Tuning a nanobody against a tyrosine-rich face of FimH

A surface crowded with tyrosines asks two things of a binder: nonpolar surface to cover the rings, and well-placed hydrogen-bond partners for the hydroxyls. This site on the fimbrial protein FimH combined such a surface with acidic side chains, exposed backbone and a leucine-rich segment near the N-terminus. All structures and binding effects described here were computed, and none was checked by experiment.

Target: MRLRNILLTGLLLLVSATGHAQTCNDRMRATTPDSRFELSGDEVKDLQTGLVWQRCSVGQQWDGTTCTGSATTHTWPAALALATGNWRLPNIKELASIVETACHSPAINLAMFPNTASGSYWSSSPDVGYSYNAWYVYFYYGEDGTVSKHYDLYVRLVRGGQ

Starting nanobody: QVQLQESGGGLVQPGGSLRLSCIASGRTEIIYAIGWFRQVPGKERTFVSGIRWKTGRTYYVNSVKGRFTISRDRAKNTVYLQMNSLKPEDTAVYYCAAEDLLIGDLYWGQGTQVTVSS

Here is the predicted structure of the unmutated complex.
């Protein structure tokens, strides 16, 4: 019984002002302002870290303007296996670096990373204290944590920074 | 998945108290937050109170601040709603809900009736 009613407004009101739209506090200095990034089609370079990110989540498609379709979820081993060419799963420090602390629902710069899901994204970092878990960022609030590697989370790929 | 079971509803006079319980089972490690919602017949469910599972941070709608207290016992996978100074306007079916940290899915309990009347 996952969704018995349309109650995004319920718990999302608990944790979000409107339930369906990103909420940002304009009295806070943005940690990921637009000026930090250089766009190139479906890629975005973070000038602060030197990393290059895919703008779309895995499973979405770049249509020339934005990310379309539904992001897909993957177990941790499957997320690691999505690496192709120079693209790879970010480590936890890299993934946390694109959190926008002035915003939630999701906690990311949506102009740079369109249609980012307000859910958890895998990092490549295992939980060294508990080998069955790996680190994620929950982009609803931009909080990190660990969960079992066999759960399905979203993925955003990165290159560089090696 | 997560399953939720509410209890503790009942009939109480104005000014009285009730304590609602919500026991979570199943994949409780994926719980991000648990909260309480209430529904009056003919109206949509509305948020009452919530608690972040790991941090214990609490949230309340203004109409219940100072009267209701949410808490959790992680060892028992249980969330409590202590409802004091109850008013007739608090009469509703109270639902427990859990938000997962995976994709933000919501899981609902069956509801428990709270009736405040003389």
């Amino acid at each position: 019984m996952r969704l018995r009613n349309i109650l995004l407004t319920g718990l999302l009101l608990l944790v979000s002002a409107t339930g369906h739209a990103q909420t940002c506090n304009d009295r806070m200095r943005a940690t990921t302002p637009d000026s930090r990034f250089e766009l190139s089609g479906d890629e975005v370079k973070d000038l602060q870290t030197g990393l290059v990110w895919q703008r779309c989540s895995v499973g979405q498609q770049w249509d020339g303007t934005t990310c379309t379709g539904s992001a897909t979820t993957h177990t941790w081993p499957a997320a690691l296996a999505l690496a192709t060419g120079n693209w790879r799963l970010p480590n936890i420090k890299e993934l946390a670096s694109i959190v926008e602390t002035a915003c939630h629902s999701p906690a990311i710069n949506l102009a740079m990373f369109p249609n980012t899901a307000s859910g958890s994204y895998w990092s490549s970092s295992p939980d060294v204290g508990y080998s069955y878990n790996a680190w994620y960022v929950y982009f609803y609030y931009g909080e990190d944590g660990t969960v079992s590697k066999h759960y399905d989370l979203y993925v955003r790929l990165v290159r560089g920074g090696q | 998945q997560v399953q939720l079971q509410e209890s503790g509803g009942g009939l109480v006079q104005p000014g009285g108290s009730l304590r609602l319980s919500c026991i979570a089972s199943g994949r409780t490690e994926i719980i991000y937050a648990i909260g309480w919602f209430r529904q009056v017949p003919g109206k949509e469910r509305t948020f009452v109170s919530g608690i972040r599972w790991k941090t214990g941070r609490t949230y309340y709608v203004n109409s219940v601040k100072g009267r209701f207290t949410i808490s959790r016992d992680r060892a028992k996978n249980t969330v409590y709603l202590q409802m004091n100074s109850l008013k007739p306007e608090d009469t509703a079916v109270y639902y427990c809900a859990a938000e997962d940290l995976l994709i933000g899915d919501l899981y609902w309990g069956q509801g428990t009736q709270v009736t405040v009347s003389s």

Numbering is sequential along each chain, with no antibody scheme applied. Each round made a change to the template, meaning the best design so far, and was compared with it.

Round 1 tried Leu102Tyr in CDR3, and the modelled interaction got weaker. Leucine had lain against the target's Tyr151 and Leu153 while its backbone paired with that of Ser120. The variant could not be placed reliably, so a poor fit for the rigid ring is only an inference.

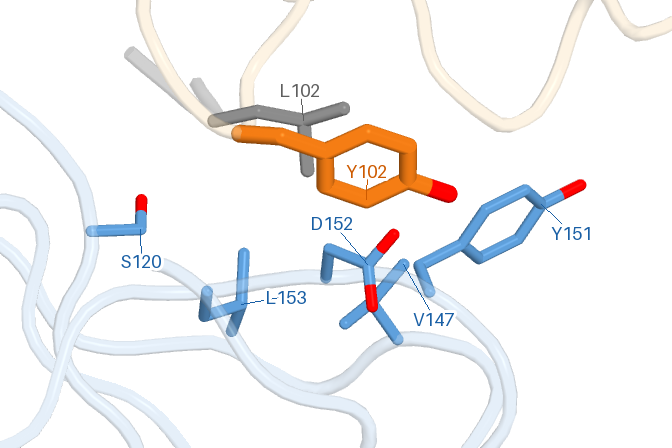
Leu102Tyr near the target's Ser120, Tyr151 and Leu153, with the old side chain gray, the new one orange and target residues blue. These views use one predicted model apiece and draw its polar contacts as dashes; the text counts only contacts that most of the models share.

Round 2, Tyr107Lys in CDR3, left predicted binding about the same. The pose shifted, but neither the ring nor the charged chain held a lasting contact with the target. The starting design stayed the template.

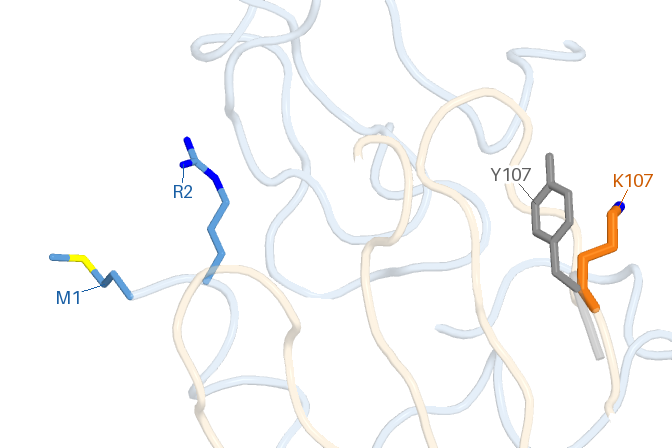
Tyr107Lys with the target's Met1 and Arg2.

Tyr32Pro, in round 3, was predicted to destabilize the complex. This CDR1 tyrosine had nestled against the target's Tyr138, Tyr141 and Glu143, and hydrogen-bonded to that glutamate. Proline offers neither an aromatic ring nor a hydroxyl, a plausible cause, although the variant's binding mode was uncertain.

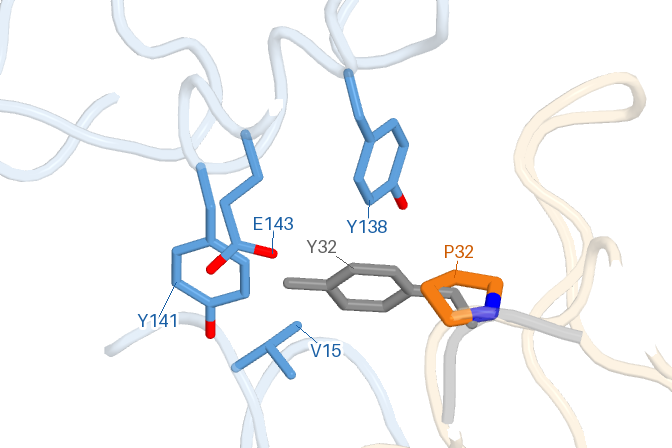
Tyr32Pro laid onto the template's pose, with the target's Tyr138, Tyr141 and Glu143.

Round 4 tested Tyr107Phe, with no appreciable change in the modelled interaction. Like tyrosine, phenylalanine found no consistent partner. The nanobody moved and its Leu106 reached the target's Leu14, but without net benefit, and the change was not kept.

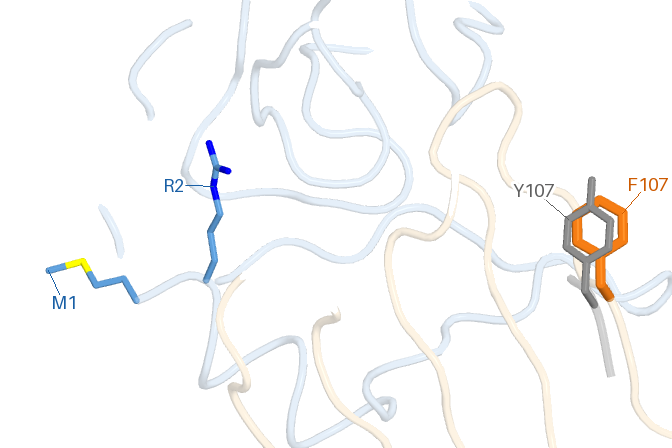
Tyr107Phe with the target's Met1 and Arg2.

In round 5, Glu29Arg gave a poorer predicted binder. The CDR1 glutamate had rested on the target's Tyr151 and hydrogen-bonded to it. A longer, positive side chain may not reproduce that arrangement, but no dependable pose emerged to show it.

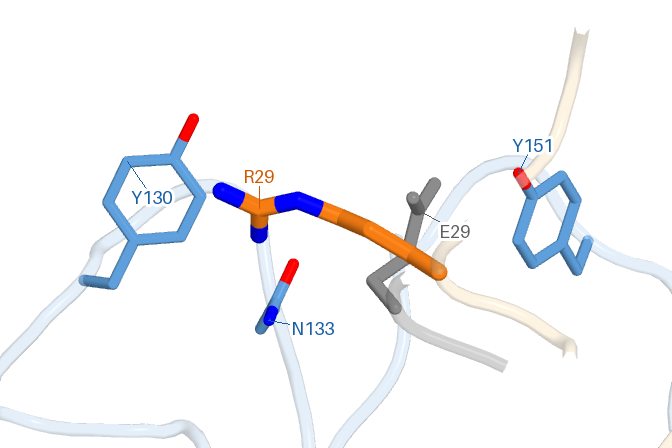
Glu29Arg with the target's Tyr130, Asn133 and Tyr151.

Ala98Ile, in round 6, made little difference to predicted binding. Alanine, at the base of CDR3, had no regular target contact, and the variant's placement was doubtful, so this says little about tolerance for bulk. The template stayed as it was.

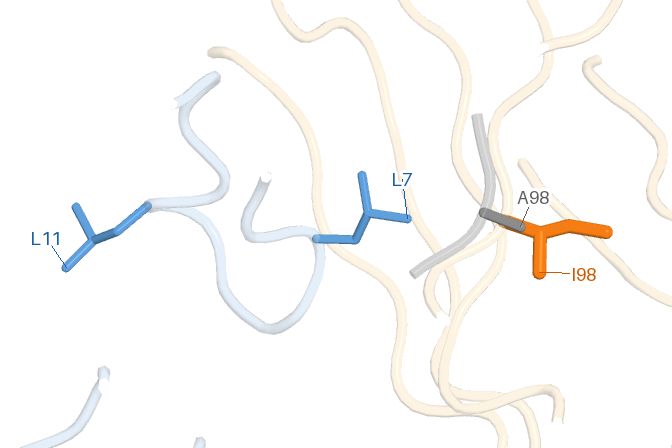
Ala98Ile with the target's Leu7 and Leu11.

Round 7 brought Leu102Gln, and the modelled interaction got stronger. In a shifted pose, glutamine preserved the backbone pairing with the target's Ser120 and the contact with Leu153. It left Tyr151, lay against Asp152 and hydrogen-bonded to that residue's backbone. A flexible amide can probably reach a polar group that leucine cannot satisfy and a rigid tyrosine may miss. Gln102 entered the template.

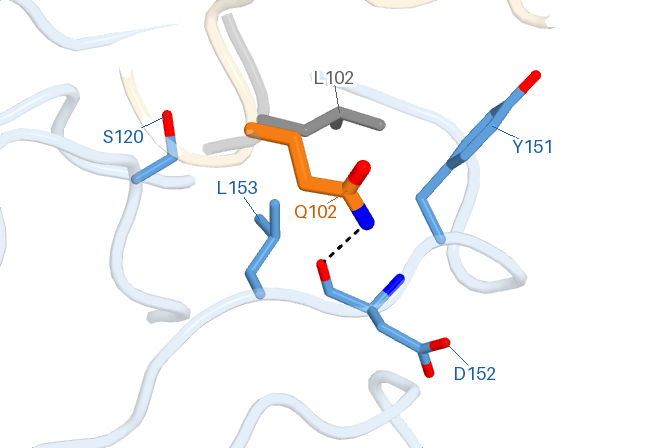
Leu102Gln with the target's Ser120, Tyr151, Asp152 and Leu153.

Round 8, Leu101Trp in CDR3, was predicted to destabilize the complex severely. Leucine had touched the target's Tyr136 and Tyr138, with its backbone hydrogen-bonded to Ser120. The variant had no trustworthy pose; perhaps the loop, as it then sat, could not accommodate an indole.

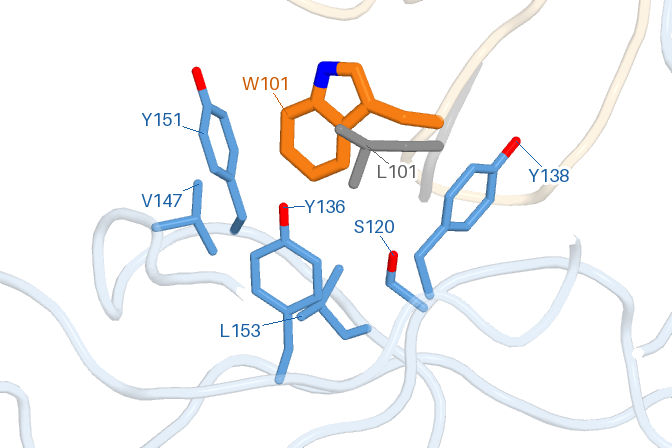
Leu101Trp with the target's Ser120, Tyr136, Tyr138 and Val147.

With Glu99Leu, round 9 produced a better predicted binder. The CDR3 glutamate had contacted and hydrogen-bonded to the target's Tyr138 and Tyr141, whereas leucine settled against Tyr140. As the pose shifted, the nanobody's Asp100 gained a backbone hydrogen bond to Tyr138, and its Phe47 lost the target's Leu11. Burying a carboxylate costs hydration, so the old bonds may have been worth less than they looked. Leu99 was carried forward.

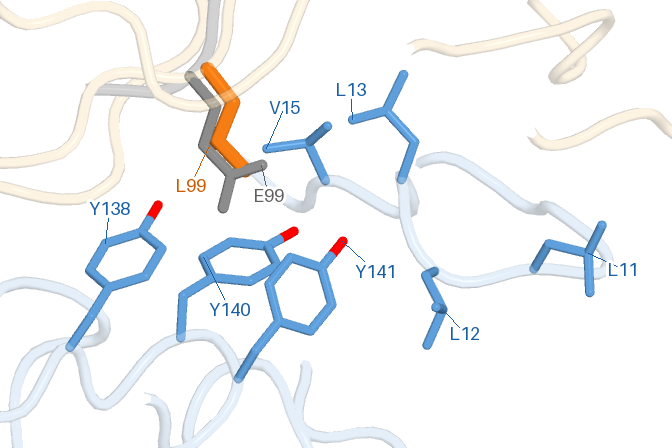
Glu99Leu with the target's Tyr138, Tyr140 and Tyr141.

Round 10 tried Asp105Asn in CDR3, and the modelled interaction got much weaker. Aspartate had no persistent target contact and the variant could not be positioned with confidence, so the contacts do not explain the loss. The charge may have mattered indirectly, through loop shape or longer-range attraction.

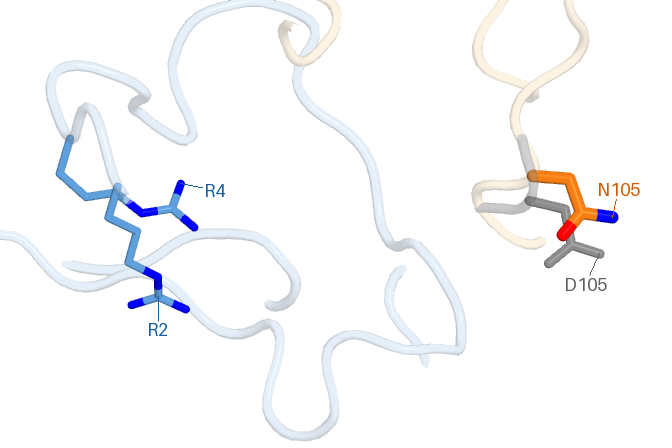
Asp105Asn with the target's Arg2 and Arg4.

Leu106Trp, in round 11, was predicted to stabilize the complex. This CDR3 leucine had touched the target's Val15, while tryptophan hydrogen-bonded to Tyr140. The pose moved, and the nanobody's Phe47 lost contact with the target's Leu13. Indole combines a broad nonpolar face with a hydrogen-bond donor, which plausibly suits the border between the leucine-rich segment and the tyrosines. Trp106 joined the template.

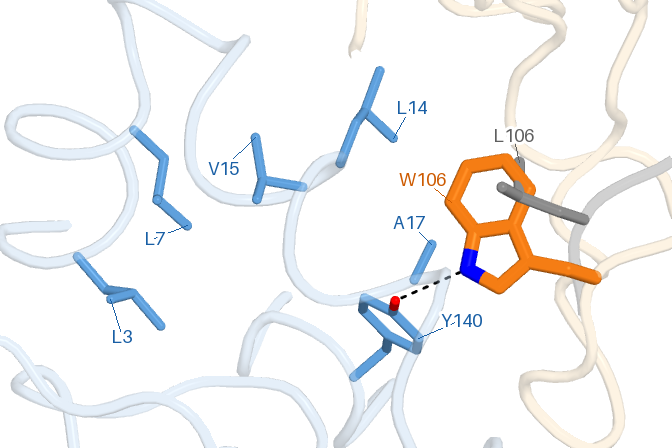
Leu106Trp with the target's Val15, Ala17 and Tyr140.

Round 12, Tyr32Lys, yielded a poorer predicted binder. Lysine still touched the target's Tyr138 but lost Tyr141 and the hydrogen bond to Glu143; despite the opposite charges, no salt bridge appeared. In the altered pose, the nanobody's Glu29 and Ile30 met the target's Tyr151 and its Arg52 met Tyr141, while its Leu101 left Tyr138. The new contacts evidently did not compensate.

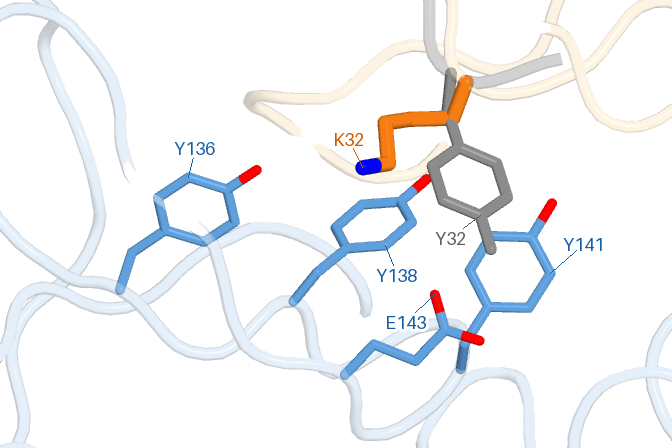
Tyr32Lys with the target's Tyr138, Tyr141 and Glu143.

In round 13, Tyr32Ser weakened the modelled interaction sharply. Serine retains a hydroxyl, but is probably too short to reach the target's Glu143 or cover Tyr138 and Tyr141 as tyrosine did. That reading is tentative, since no reliable pose was found.

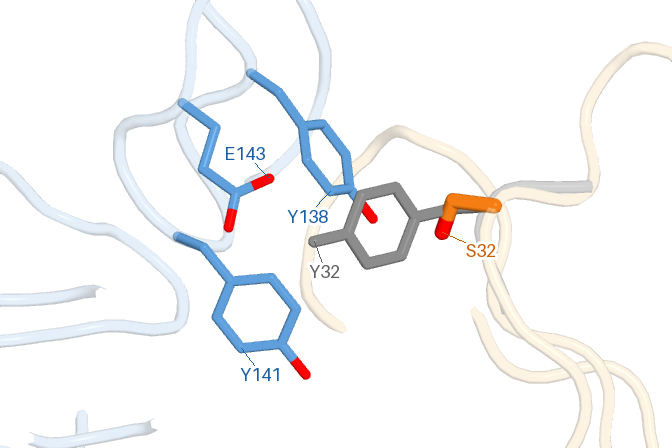
Tyr32Ser laid onto the template's pose, with the target's Tyr138, Tyr141 and Glu143.

Round 14 tested Leu101Trp on the current template, and it was predicted to stabilize the complex. Tryptophan kept the backbone hydrogen bond to the target's Ser120 and the contact with Tyr138, while trading Tyr136 for Val147 and Tyr151. The same change had fared very badly in round 8, before Leu99 and Trp106 were present. Those changes may have repositioned the loop to make room, though neither can be credited alone. Trp101 was kept.

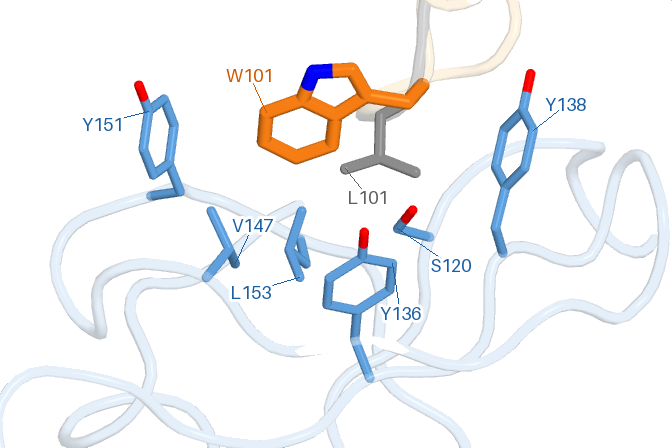
Leu101Trp with the target's Ser120, Tyr138, Val147 and Tyr151.

Tyr32Ile, in round 15, made a far poorer predicted binder. Isoleucine held on to the target's Tyr138 but lost Tyr141 and Glu143, hydrogen bond included. The pose shifted and the nanobody's Trp101 picked up side-chain contact with the target's Ser120 and Leu153, to no avail. Nonpolar bulk alone apparently could not replace tyrosine's ring and distant hydroxyl.

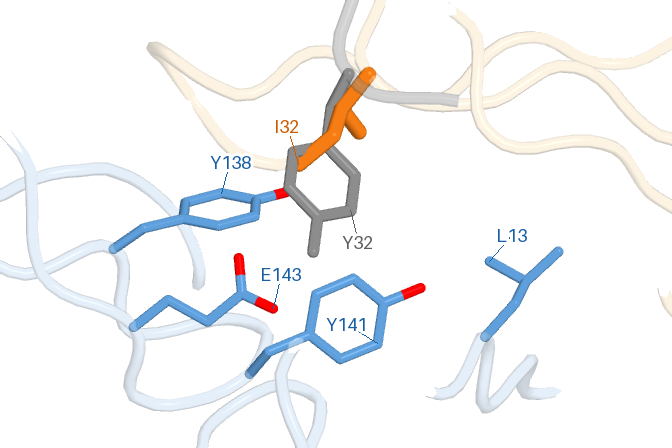
Tyr32Ile with the target's Tyr138, Tyr141 and Glu143.

The best design was the round 14 template, Glu99Leu + Leu101Trp + Leu102Gln + Leu106Trp. It was a far better predicted binder than the start, with a confidently modelled interface.

Final nanobody: QVQLQESGGGLVQPGGSLRLSCIASGRTEIIYAIGWFRQVPGKERTFVSGIRWKTGRTYYVNSVKGRFTISRDRAKNTVYLQMNSLKPEDTAVYYCAALDWQIGDWYWGQGTQVTVSS

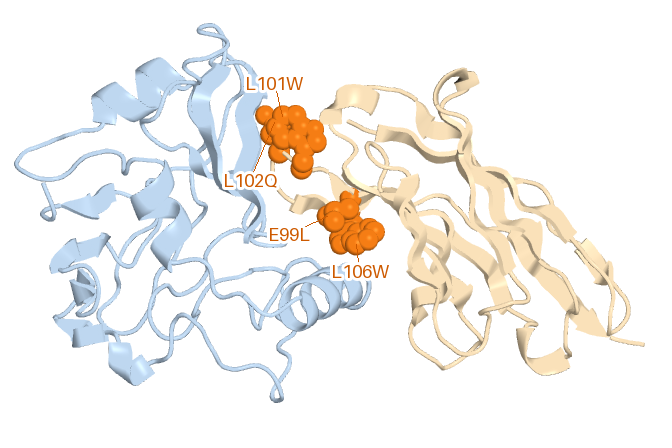
The final complex, with FimH pale blue, the nanobody pale orange and the side chains that differ from the start as orange spheres.

The predictions favored a binder that covered the target's tyrosines while pairing with its exposed backbone. In CDR1, that meant tyrosine at 32, spanning the target's Tyr138, Tyr141 and Glu143. In CDR3, they favored nonpolar leucine at 99 against Tyr140, a glutamine amide at 102 for the Asp152 backbone, and tryptophan at 106, which in the final model touched Ala17 and hydrogen-bonded to Tyr140 and the Ser16 backbone. Tryptophan at 101 was favored only once Leu99 and Trp106 were in place.

The nanobody's backbone at 100 to 102 anchored the loop to the target's Tyr138 and Ser120, and its Ile103 covered Tyr154. Its Phe37, Phe47, Tyr59 and Trp108 met the target's Leu13, Leu14 and Ala17, though these positions were never varied. The predictions argued against proline, lysine, serine or isoleucine at 32, arginine at 29, tyrosine at 102 and asparagine in place of Asp105, while the changes tried at 98 and 107 offered no gain.